Scientist: The target is 5-formyltetrahydrofolate cyclo-ligase from Paenibacillus: MDKNERNCFMTDISRIKASIRAQQRQLRNARAKDAHAVDSSMACQHAIQAWEELRGRSGGGRLTLFSYIPYGSEISTLELIHHGWSKGDLVLAPKVLQEAHTLELREIRSPSDLVPGAWGILEPAEHCPLWPRKQWGEVSWVVVPGLAFDQSGGRLGYGGGYYDRFANVVGQARSEQTDKPCYVALAFPEQLIAHVPMESTDLRLDFIFTSDGSISTTR

The starting design is a 93-residue minibinder: ETILEELEIKVFLYYQQAQWYLEDDDDDDIPVKLEKYKLTQDSDDKYTGTLTLKNGNGKTVTVIITYDNGKWSYTLTVSDDDDDDEVFTYPIQ

Structure prediction before any mutation:
């Protein structure tokens, strides 16, 4: 395949991704607000069940949850976050560092630790303890946001690559893979599509939780 | 957990919903500012939480959550230059 054909293919993938993102943003924004709340709660309940099963397998102790803070029409992770607090788990939330094109993670212990950033997205206050990059691989779960997902663990994010880069940093920093984070997502059923276009650098999910239940993406 | 702690969690849960009402504008990159956040004990058996968000186009959303003698209720008010106020009451689940 010559360079021109390869370039056309890459352009086609980017165009397809952009089209899916636009469609999924529109579908999500059109959801009825009461259905959004119910379906978010049901997805969180399925995630909580899996989280507690993990706790049981891990000796019953404290776990570490890294979760985005939902914005606007995103499926809500807030019940899962609250559950982690109620169990004494370590809960981490991100701040986007746009200039460095990376994330900064800090422990949040209550809603009062969250403040609006310039765009209204809640982020950890500066007094919250920093979770250092060298410990990113120590998190139990990473709850990853996205616009579309598939049954094989494919994920289409918002286009910034922040979580894909997080996963790459974790993968490069580790010499073994015996205790890597579990990458999970919550999704509305309509966000599950037949096939998400994936590139080699794109993060793959281990579990997806919807109002209908849980999907394990590895057999 | 105290009633005030429960109020704090409920206001946190409704923060996202308030953002969503502000996203109904044509531009989802509009800055959003926290205008008001207040939790009060109004009497021995009454507590009120207030959250107001405003976007760069002047649209506001105010959430008021009230605990009164064992009952939770809330209202969500959306205000815009061109529209009358909209008031929604959701049962707390």
């Amino acid at each position: 395949m010559d360079k021109n054909e390869r370039n056309c293919f890459m352009t086609d993938i980017s165009r397809i991704k952009a089209s899916i993102r636009a469609q999924q943003r529109q579908l999500r924004n059109a959801r009825a607000k009461d259905a959004h709340a119910v379906d978010s709660s049901m997805a969180c309940q399925h995630a909580i069940q899996a989280w507690e099963e993990l706790r049981g397998r891990s000796g019953g102790g404290r776990l570490t949850l890294f979760s985005y803070i939902p914005y606007g029409s995103e499926i809500s992770t807030l019940e899962l976050i609250h559950h982690g607090w109620s169990k004494g788990d370590l809960v981490l939330a991100p701040k986007v560092l746009q200039e460095a094109h990376t994330l900064e993670l800090r422990e949040i212990r209550s809603p009062s630790d969250l403040v609006p950033g310039a765009w209204g997205i809640l982020e950890p206050a500066e007094h919250c303890p920093l979770w250092p990059r060298k410990q990113w691989g120590e998190v139990s779960w990473v709850v990853v946001p996205g616009l579309a997902f598939d049954q094989s663990g494919g994920r289409l994010g918002y286009g910034g690559g922040y979580y894909d880069r997080f996963a790459n940093v974790v993968g490069q920093a580790r010499s073994e893979q015996t205790d890597k984070p579990c990458y999970v997502a919550l999704a509305f059923p309509e966000q599950l599509i037949a096939h998400v276009p994936m590139e080699s650098t794109d993060l793959r999910l281990d579990f997806i939780f919807t109002s209908d239940g849980s999907i394990s993406t590895t057999r | 957990e105290t009633i005030l702690e429960e109020l704090e969690i409920k206001v946190f849960l409704y923060y996202q919903q308030a953002q969503w009402y502000l996203e109904d504008d044509d531009d989802d990159d509009i800055p959003v500012k926290l205008e008001k956040y207040k939790l009060t004990q109004d009497s021995d058996d009454k507590y009120t939480g207030t959250l107001t968000l405003k976007n760069g186009n002047g649209k506001t959303v105010t959430v008021i959550i009230t605990y009164d003698n064992g009952k939770w209720s809330y209202t969500l008010t959306v205000s815009d230059d061109d529209d009358d106020d909209e008031v929604f009451t959701y049962p707390i689940q």

How does it sit?

Colleague: All structures and binding effects here are calculated, and none is measured. The binder's first helix lies across the target, with I9 and F12 on a largely hydrophobic patch around target L78, W85 and P111. Further along, binder Y15, Q16 and Q19 hydrogen-bond to the backbone of target loops, while binder P31 rests on target W119.

Scientist: What does W20V do? The tryptophan lies against target N29, R31, K33, H36, G72 and S73.

Colleague: Predicted binding is stronger, and this mutant becomes the current lead. Valine keeps only target K33 and H36, and binder Q16 stops packing on target G72. Perhaps the bulky ring fits this polar area awkwardly.

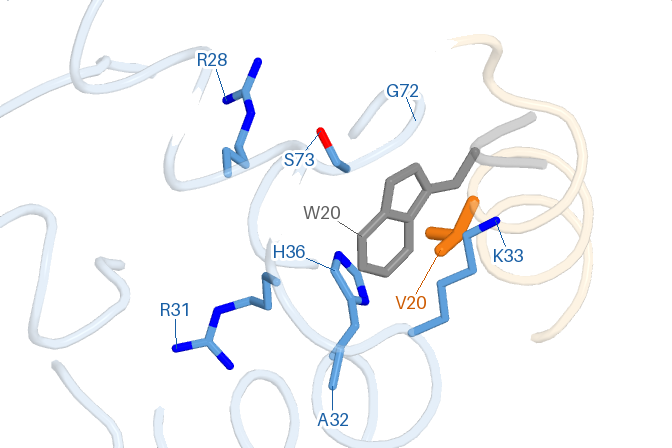
W20V near target R31, K33, H36 and S73, with the old side chain gray, the new one orange and target residues blue. Throughout, dashed lines are the polar contacts of just the one model drawn; the text goes by what most predictions agree on, which may be fewer bonds.

Scientist: And F12Y+Q17M+L34V? F12 contacts target L78, W85, P111 and L114, Q17 grazes target K33, H36 and A37, and L34 touches target P116.

Colleague: The calculation strongly disfavors it and finds no reliable binding position. A hydroxyl might suit the hydrophobic patch poorly, but the three mutations cannot be separated.

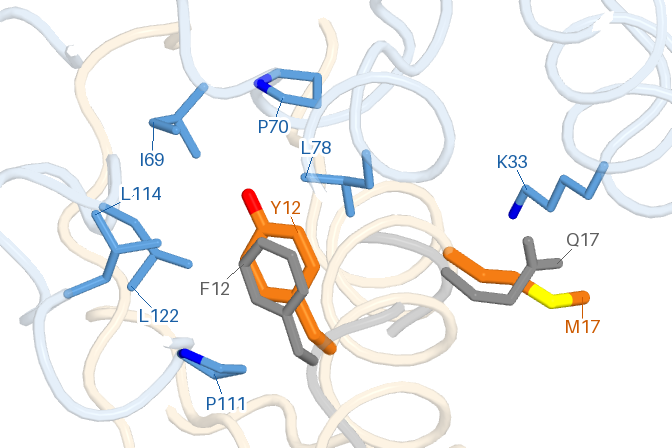
F12Y and Q17M overlaid on the earlier pose, with target K33, L78, P111 and L114.

Scientist: What about F12Q+Y15H+Q17A? Besides those F12 and Q17 contacts, Y15 hydrogen-bonds to the target's G120 backbone and lies against its L122.

Colleague: The predicted effect is strongly negative, with no dependable pose. Losing hydrophobic surface at 12 or reach at 15 could matter, though neither is isolated.

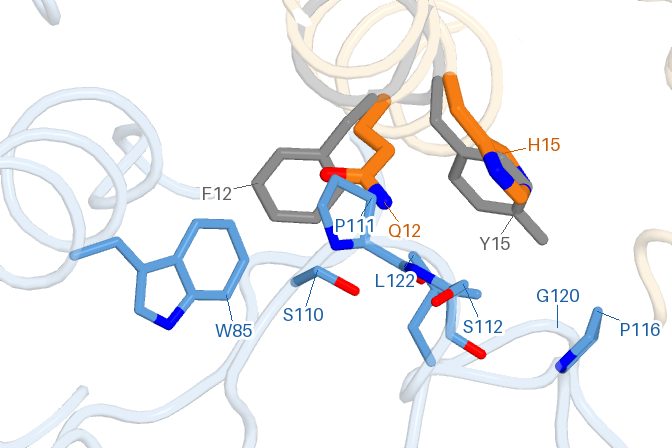
F12Q and Y15H overlaid on the earlier pose, with target W85, P111, G120 and L122.

Scientist: Suppose the only mutation is Q17E, where glutamine just brushes target K33, H36 and A37?

Colleague: That is predicted to impair binding severely, leaving the placement uncertain. Glutamate keeps the shape but adds a charge and removes a hydrogen-bond donor. Either may matter, but such faint contacts don't explain so large an effect.

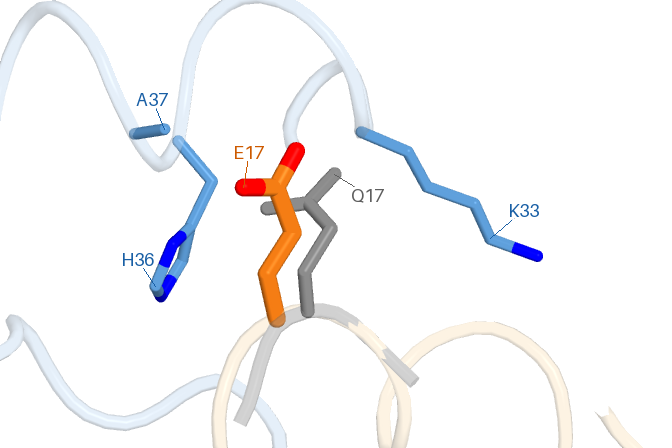
Q17E overlaid on the earlier pose, with target K33, H36 and A37.

Scientist: How about E23L? In the current lead, this loop glutamate touches target G72 and hydrogen-bonds to target S73, including its backbone.

Colleague: The mutant is predicted to bind more tightly and takes over as the current lead. Leucine only skims target K33, Y71 and G72, and binder V32 leaves target G120, so contacts don't account for the gain. Possibly the old hydrogen bonds fail to repay the cost of drawing a charge out of water.

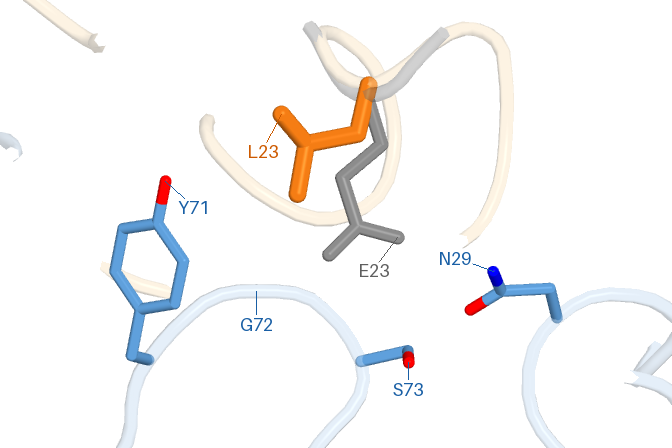
E23L beside target Y71, G72 and S73.

Scientist: What happens with I9F+F12L+D26N? I9 touches target H82, W85 and P111, F12 occupies the hydrophobic patch, and D26 grazes target N29.

Colleague: Predicted binding is much stronger, so all three mutations join the current lead. F9 lies against target L78, E79 and H82, L12 keeps target L78, P111 and L114, and N26 has no lasting contact. Binder E1 gains a hydrogen bond to target H82, while Q17 now bonds to target H36 and packs against A37. Redistributing bulk may seat the helix better, but this mutant alone cannot assign credit.

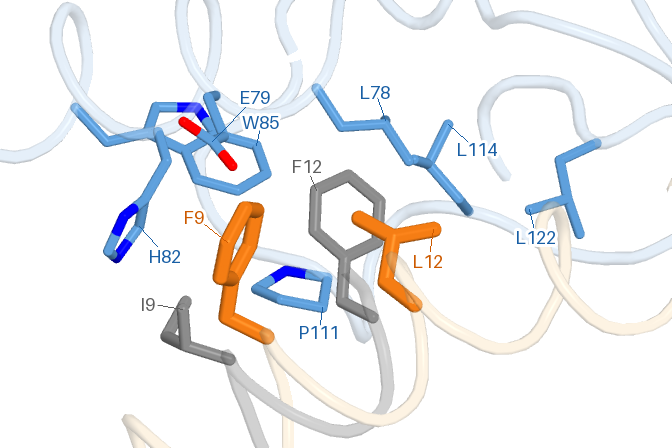
I9F and F12L among target L78, E79, H82, P111 and L114.

Scientist: And Q17E+D85K+F88Y? Q17 now has those contacts with target H36 and A37, while binder D85 and F88 have no consistent ones.

Colleague: It is heavily disfavored by the calculation, which cannot place it with confidence. Q17E is the likeliest cause, given its earlier effect alone, although the others may contribute.

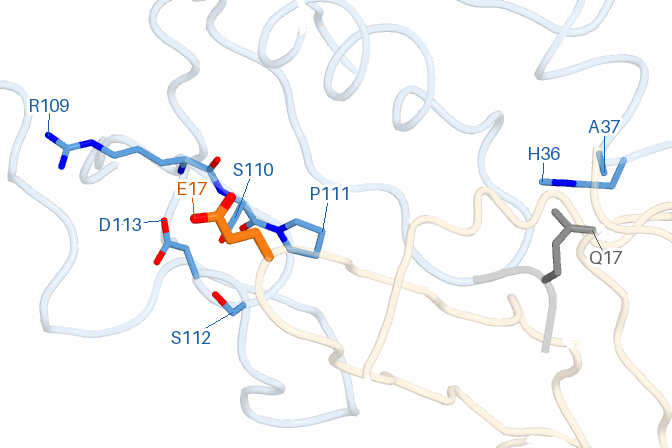
Q17E overlaid on the earlier pose, with target H36 and A37.

Scientist: What of Y90K, in the fifth strand, where tyrosine only grazes target D34?

Colleague: Predicted binding is essentially unchanged, and the current lead stays. Lysine forms no steady contact despite the nearby acid. A salt bridge from binder D28 to target R25 also disappears, suggesting it contributes little.

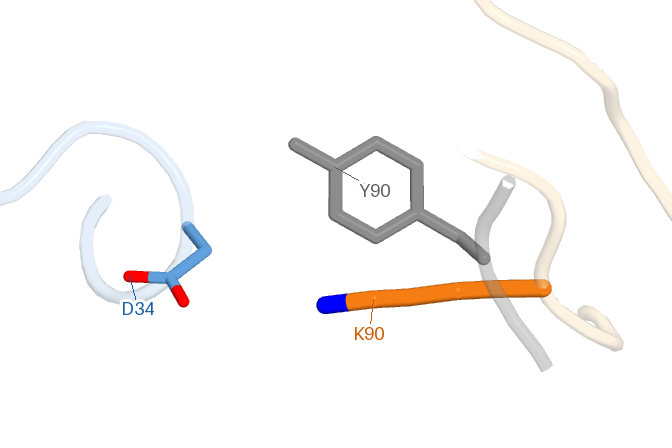
Y90K near target D34.

Scientist: And I92E, at a loop residue with no regular target contact?

Colleague: The predicted effect is neutral, so it is not kept. Glutamate also stays clear of the target, probably facing water. Binder Q16 stops packing against target S76 at no evident cost.

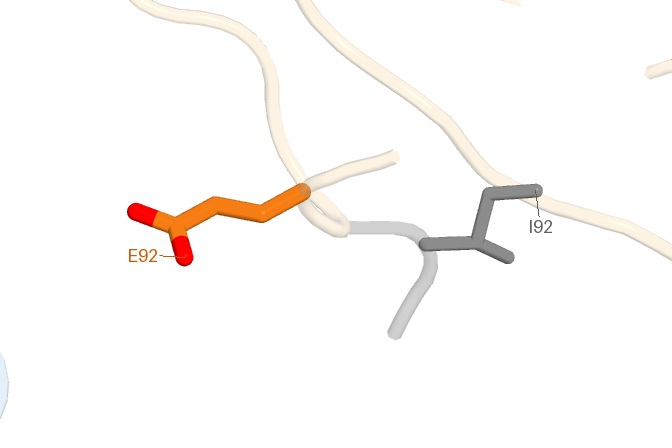
I92E with the old binder overlaid on the new pose, and no target residue close enough to draw.

Scientist: How does Y15N fare, given the tyrosine's contacts with target G120 and L122?

Colleague: It is predicted to bind far more weakly, and no trustworthy pose emerges. Asparagine can form hydrogen bonds, but is probably too short to reach that backbone and has no ring to cover the leucine.

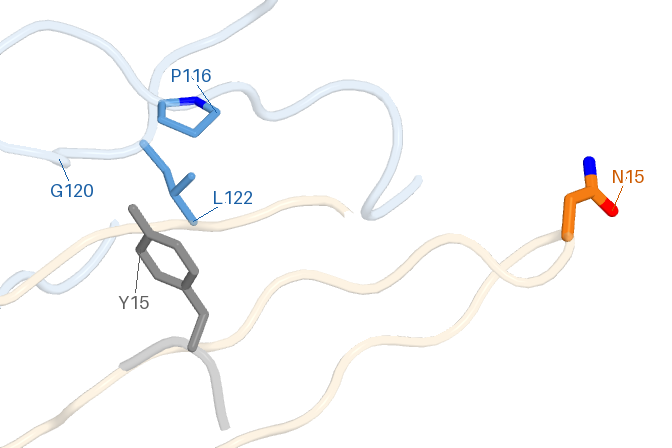
Y15N overlaid on the earlier pose, with target P116, G120 and L122.

Scientist: What about P31W? That loop proline sits against target W119.

Colleague: Predicted binding is much weaker, with the docking left unresolved. Proline both stiffens a loop and packs well against aromatic rings. Tryptophan may loosen the loop or simply not fit.

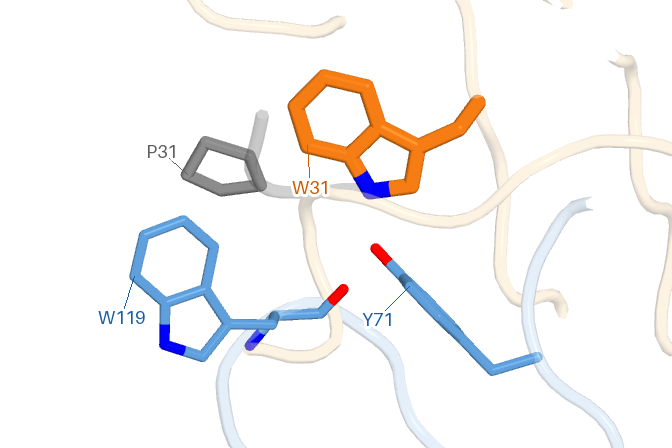
P31W overlaid on the earlier pose, with target Y71 and W119.

Scientist: What if F9I restores the original residue? The phenylalanine contacts target L78, E79 and H82.

Colleague: The calculation strongly disfavors it. Isoleucine returns to target H82, W85 and P111, and binder E1 loses its hydrogen bond. Binder L12 gains target W85, and V32 gains a backbone bond to target G120, without compensating. This isolates F9 as important in the current lead, probably because its ring reaches target L78 and E79.

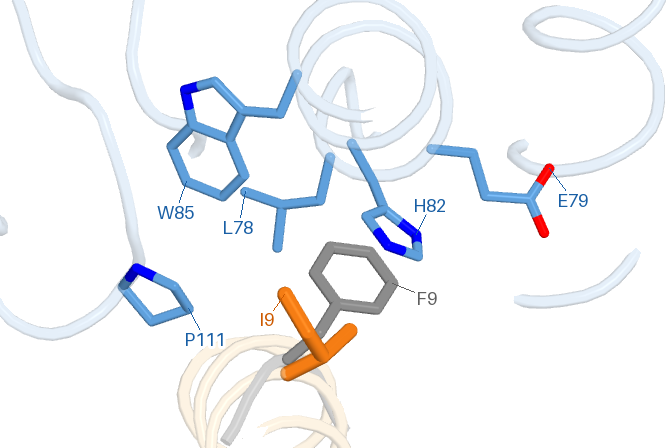
F9I among target L78, E79, H82, W85 and P111.

Scientist: And F9L, putting leucine against those same phenylalanine partners?

Colleague: Here the predicted effect is sharply negative. Leucine touches only target H82 and P111. Binder L12 picks up target W85, but E1 loses its bond to target H82, and Q17 loses target H36 and A37. Hydrophobicity alone seems insufficient.

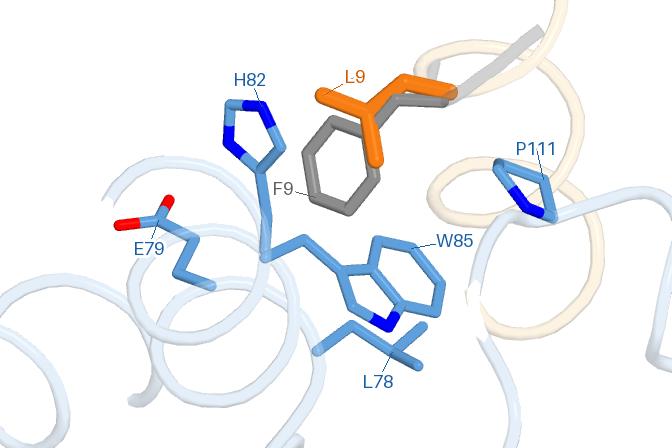
F9L with target L78, E79, H82 and P111.

Scientist: How about I30V? This loop isoleucine lightly brushes target Y71 and W119.

Colleague: The calculation sees little difference, and the current lead stands. Valine still skims target W119, so the missing methyl group apparently does little.

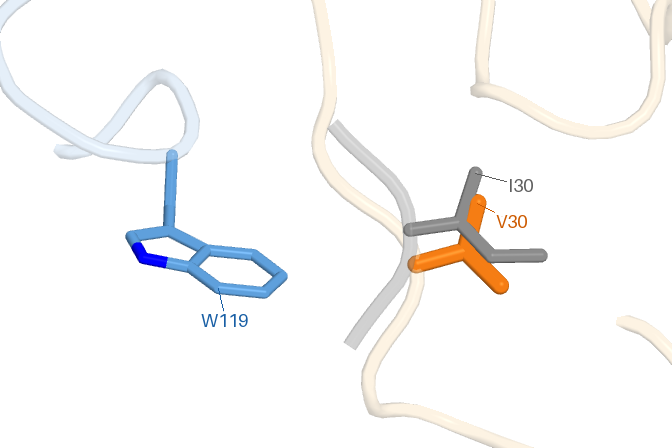
I30V beside target W119.

Scientist: What does L12Y do, where leucine nestles against target L78, P111 and L114?

Colleague: It is predicted to impair binding greatly. Tyrosine keeps target P111 and L114 but trades L78 for L122, and binder E1 loses its hydrogen bond. The longer side chain with its polar tip probably fits this hydrophobic site poorly.

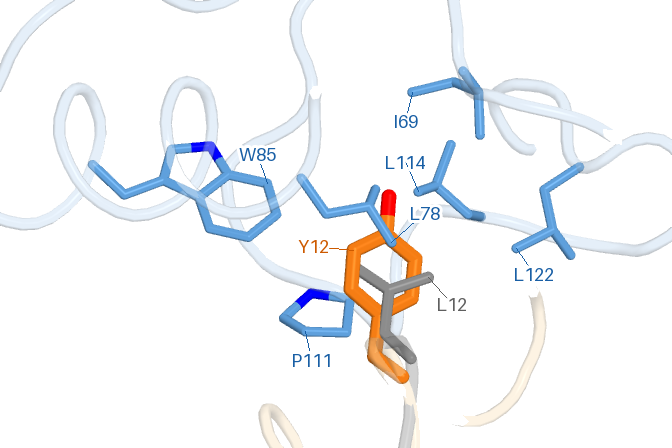
L12Y among target L78, P111, L114 and L122.

Scientist: And F9T, replacing the ring that spans target L78, E79 and H82?

Colleague: This mutant is predicted to bind much more weakly. Threonine reaches only target H82, while binder E1 loses its hydrogen bond and Q17 loses target H36 and A37. Like isoleucine and leucine, it apparently cannot cover the surface the ring does.

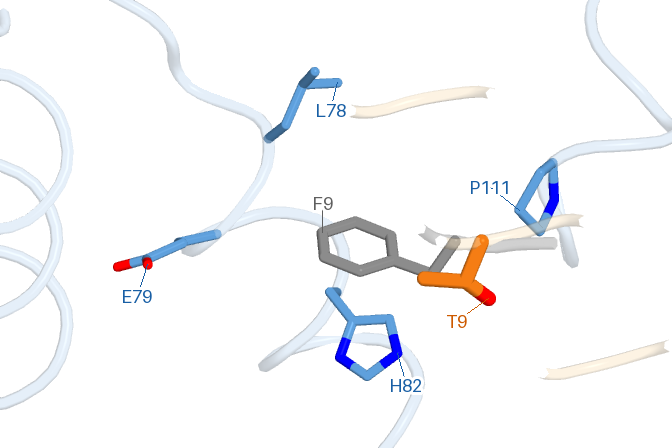
F9T with target L78, E79, H82 and P111.

Scientist: What about Y90R, at the tyrosine on the fringe of target D34?

Colleague: Predicted binding hardly moves, so the mutation is not adopted. Arginine also just grazes target D34. As with lysine, a positive charge here seems too peripheral to help.

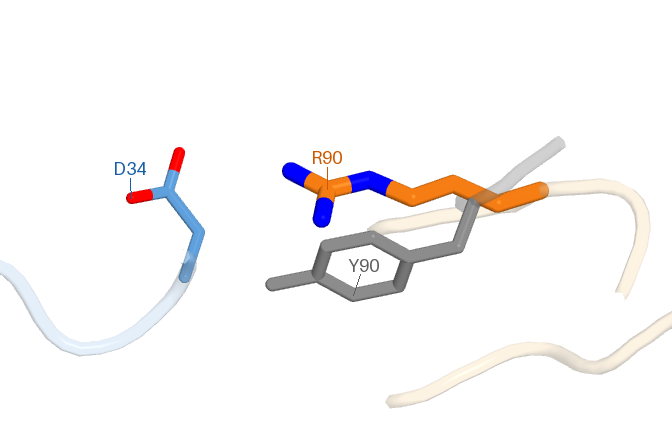
Y90R near target D34.

Scientist: Which design comes out best overall?

Colleague: The one carrying I9F+F12L+W20V+E23L+D26N. It has a confidently modelled interface and is predicted to bind much more tightly than the start.

Its sequence is: ETILEELEFKVLLYYQQAQVYLLDDNDDDIPVKLEKYKLTQDSDDKYTGTLTLKNGNGKTVTVIITYDNGKWSYTLTVSDDDDDDEVFTYPIQ

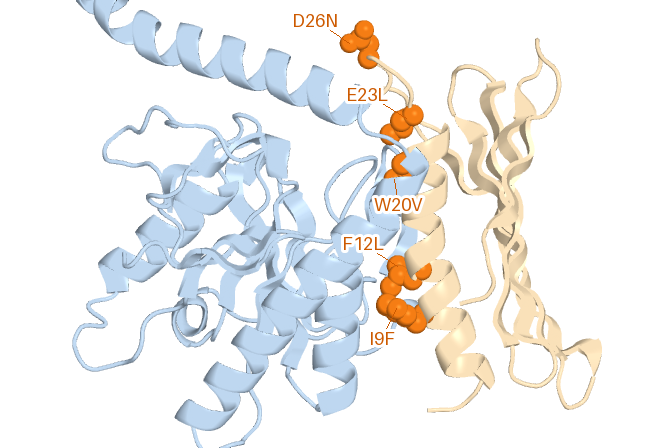
The final complex, with the target pale blue, the binder pale orange and side chains that differ from the start as orange spheres.

Scientist: So what does this target want from a binder?

Colleague: The predictions favor an interface carried by the first helix. Position 9 does best with phenylalanine against target L78, E79 and H82, and beside it, position 12 suits a moderately sized hydrophobic residue, leucine, against target L78, P111 and L114. They favor tyrosine at 15 for target G120 and L122, neutral glutamine at 17 for target H36, and proline at 31 against target W119. Binder Q16 and Q19 bond to the target's loop backbone around G72, though neither is mutated here.

Valine is favored over tryptophan at 20, and leucine over glutamate at 23, so more contacts need not mean stronger predicted binding. The calculations argue against smaller residues at 9, tyrosine at 12, asparagine at 15, glutamate at 17 and tryptophan at 31. Positions 30, 90 and 92 tolerate the mutations tried, with no predicted gain.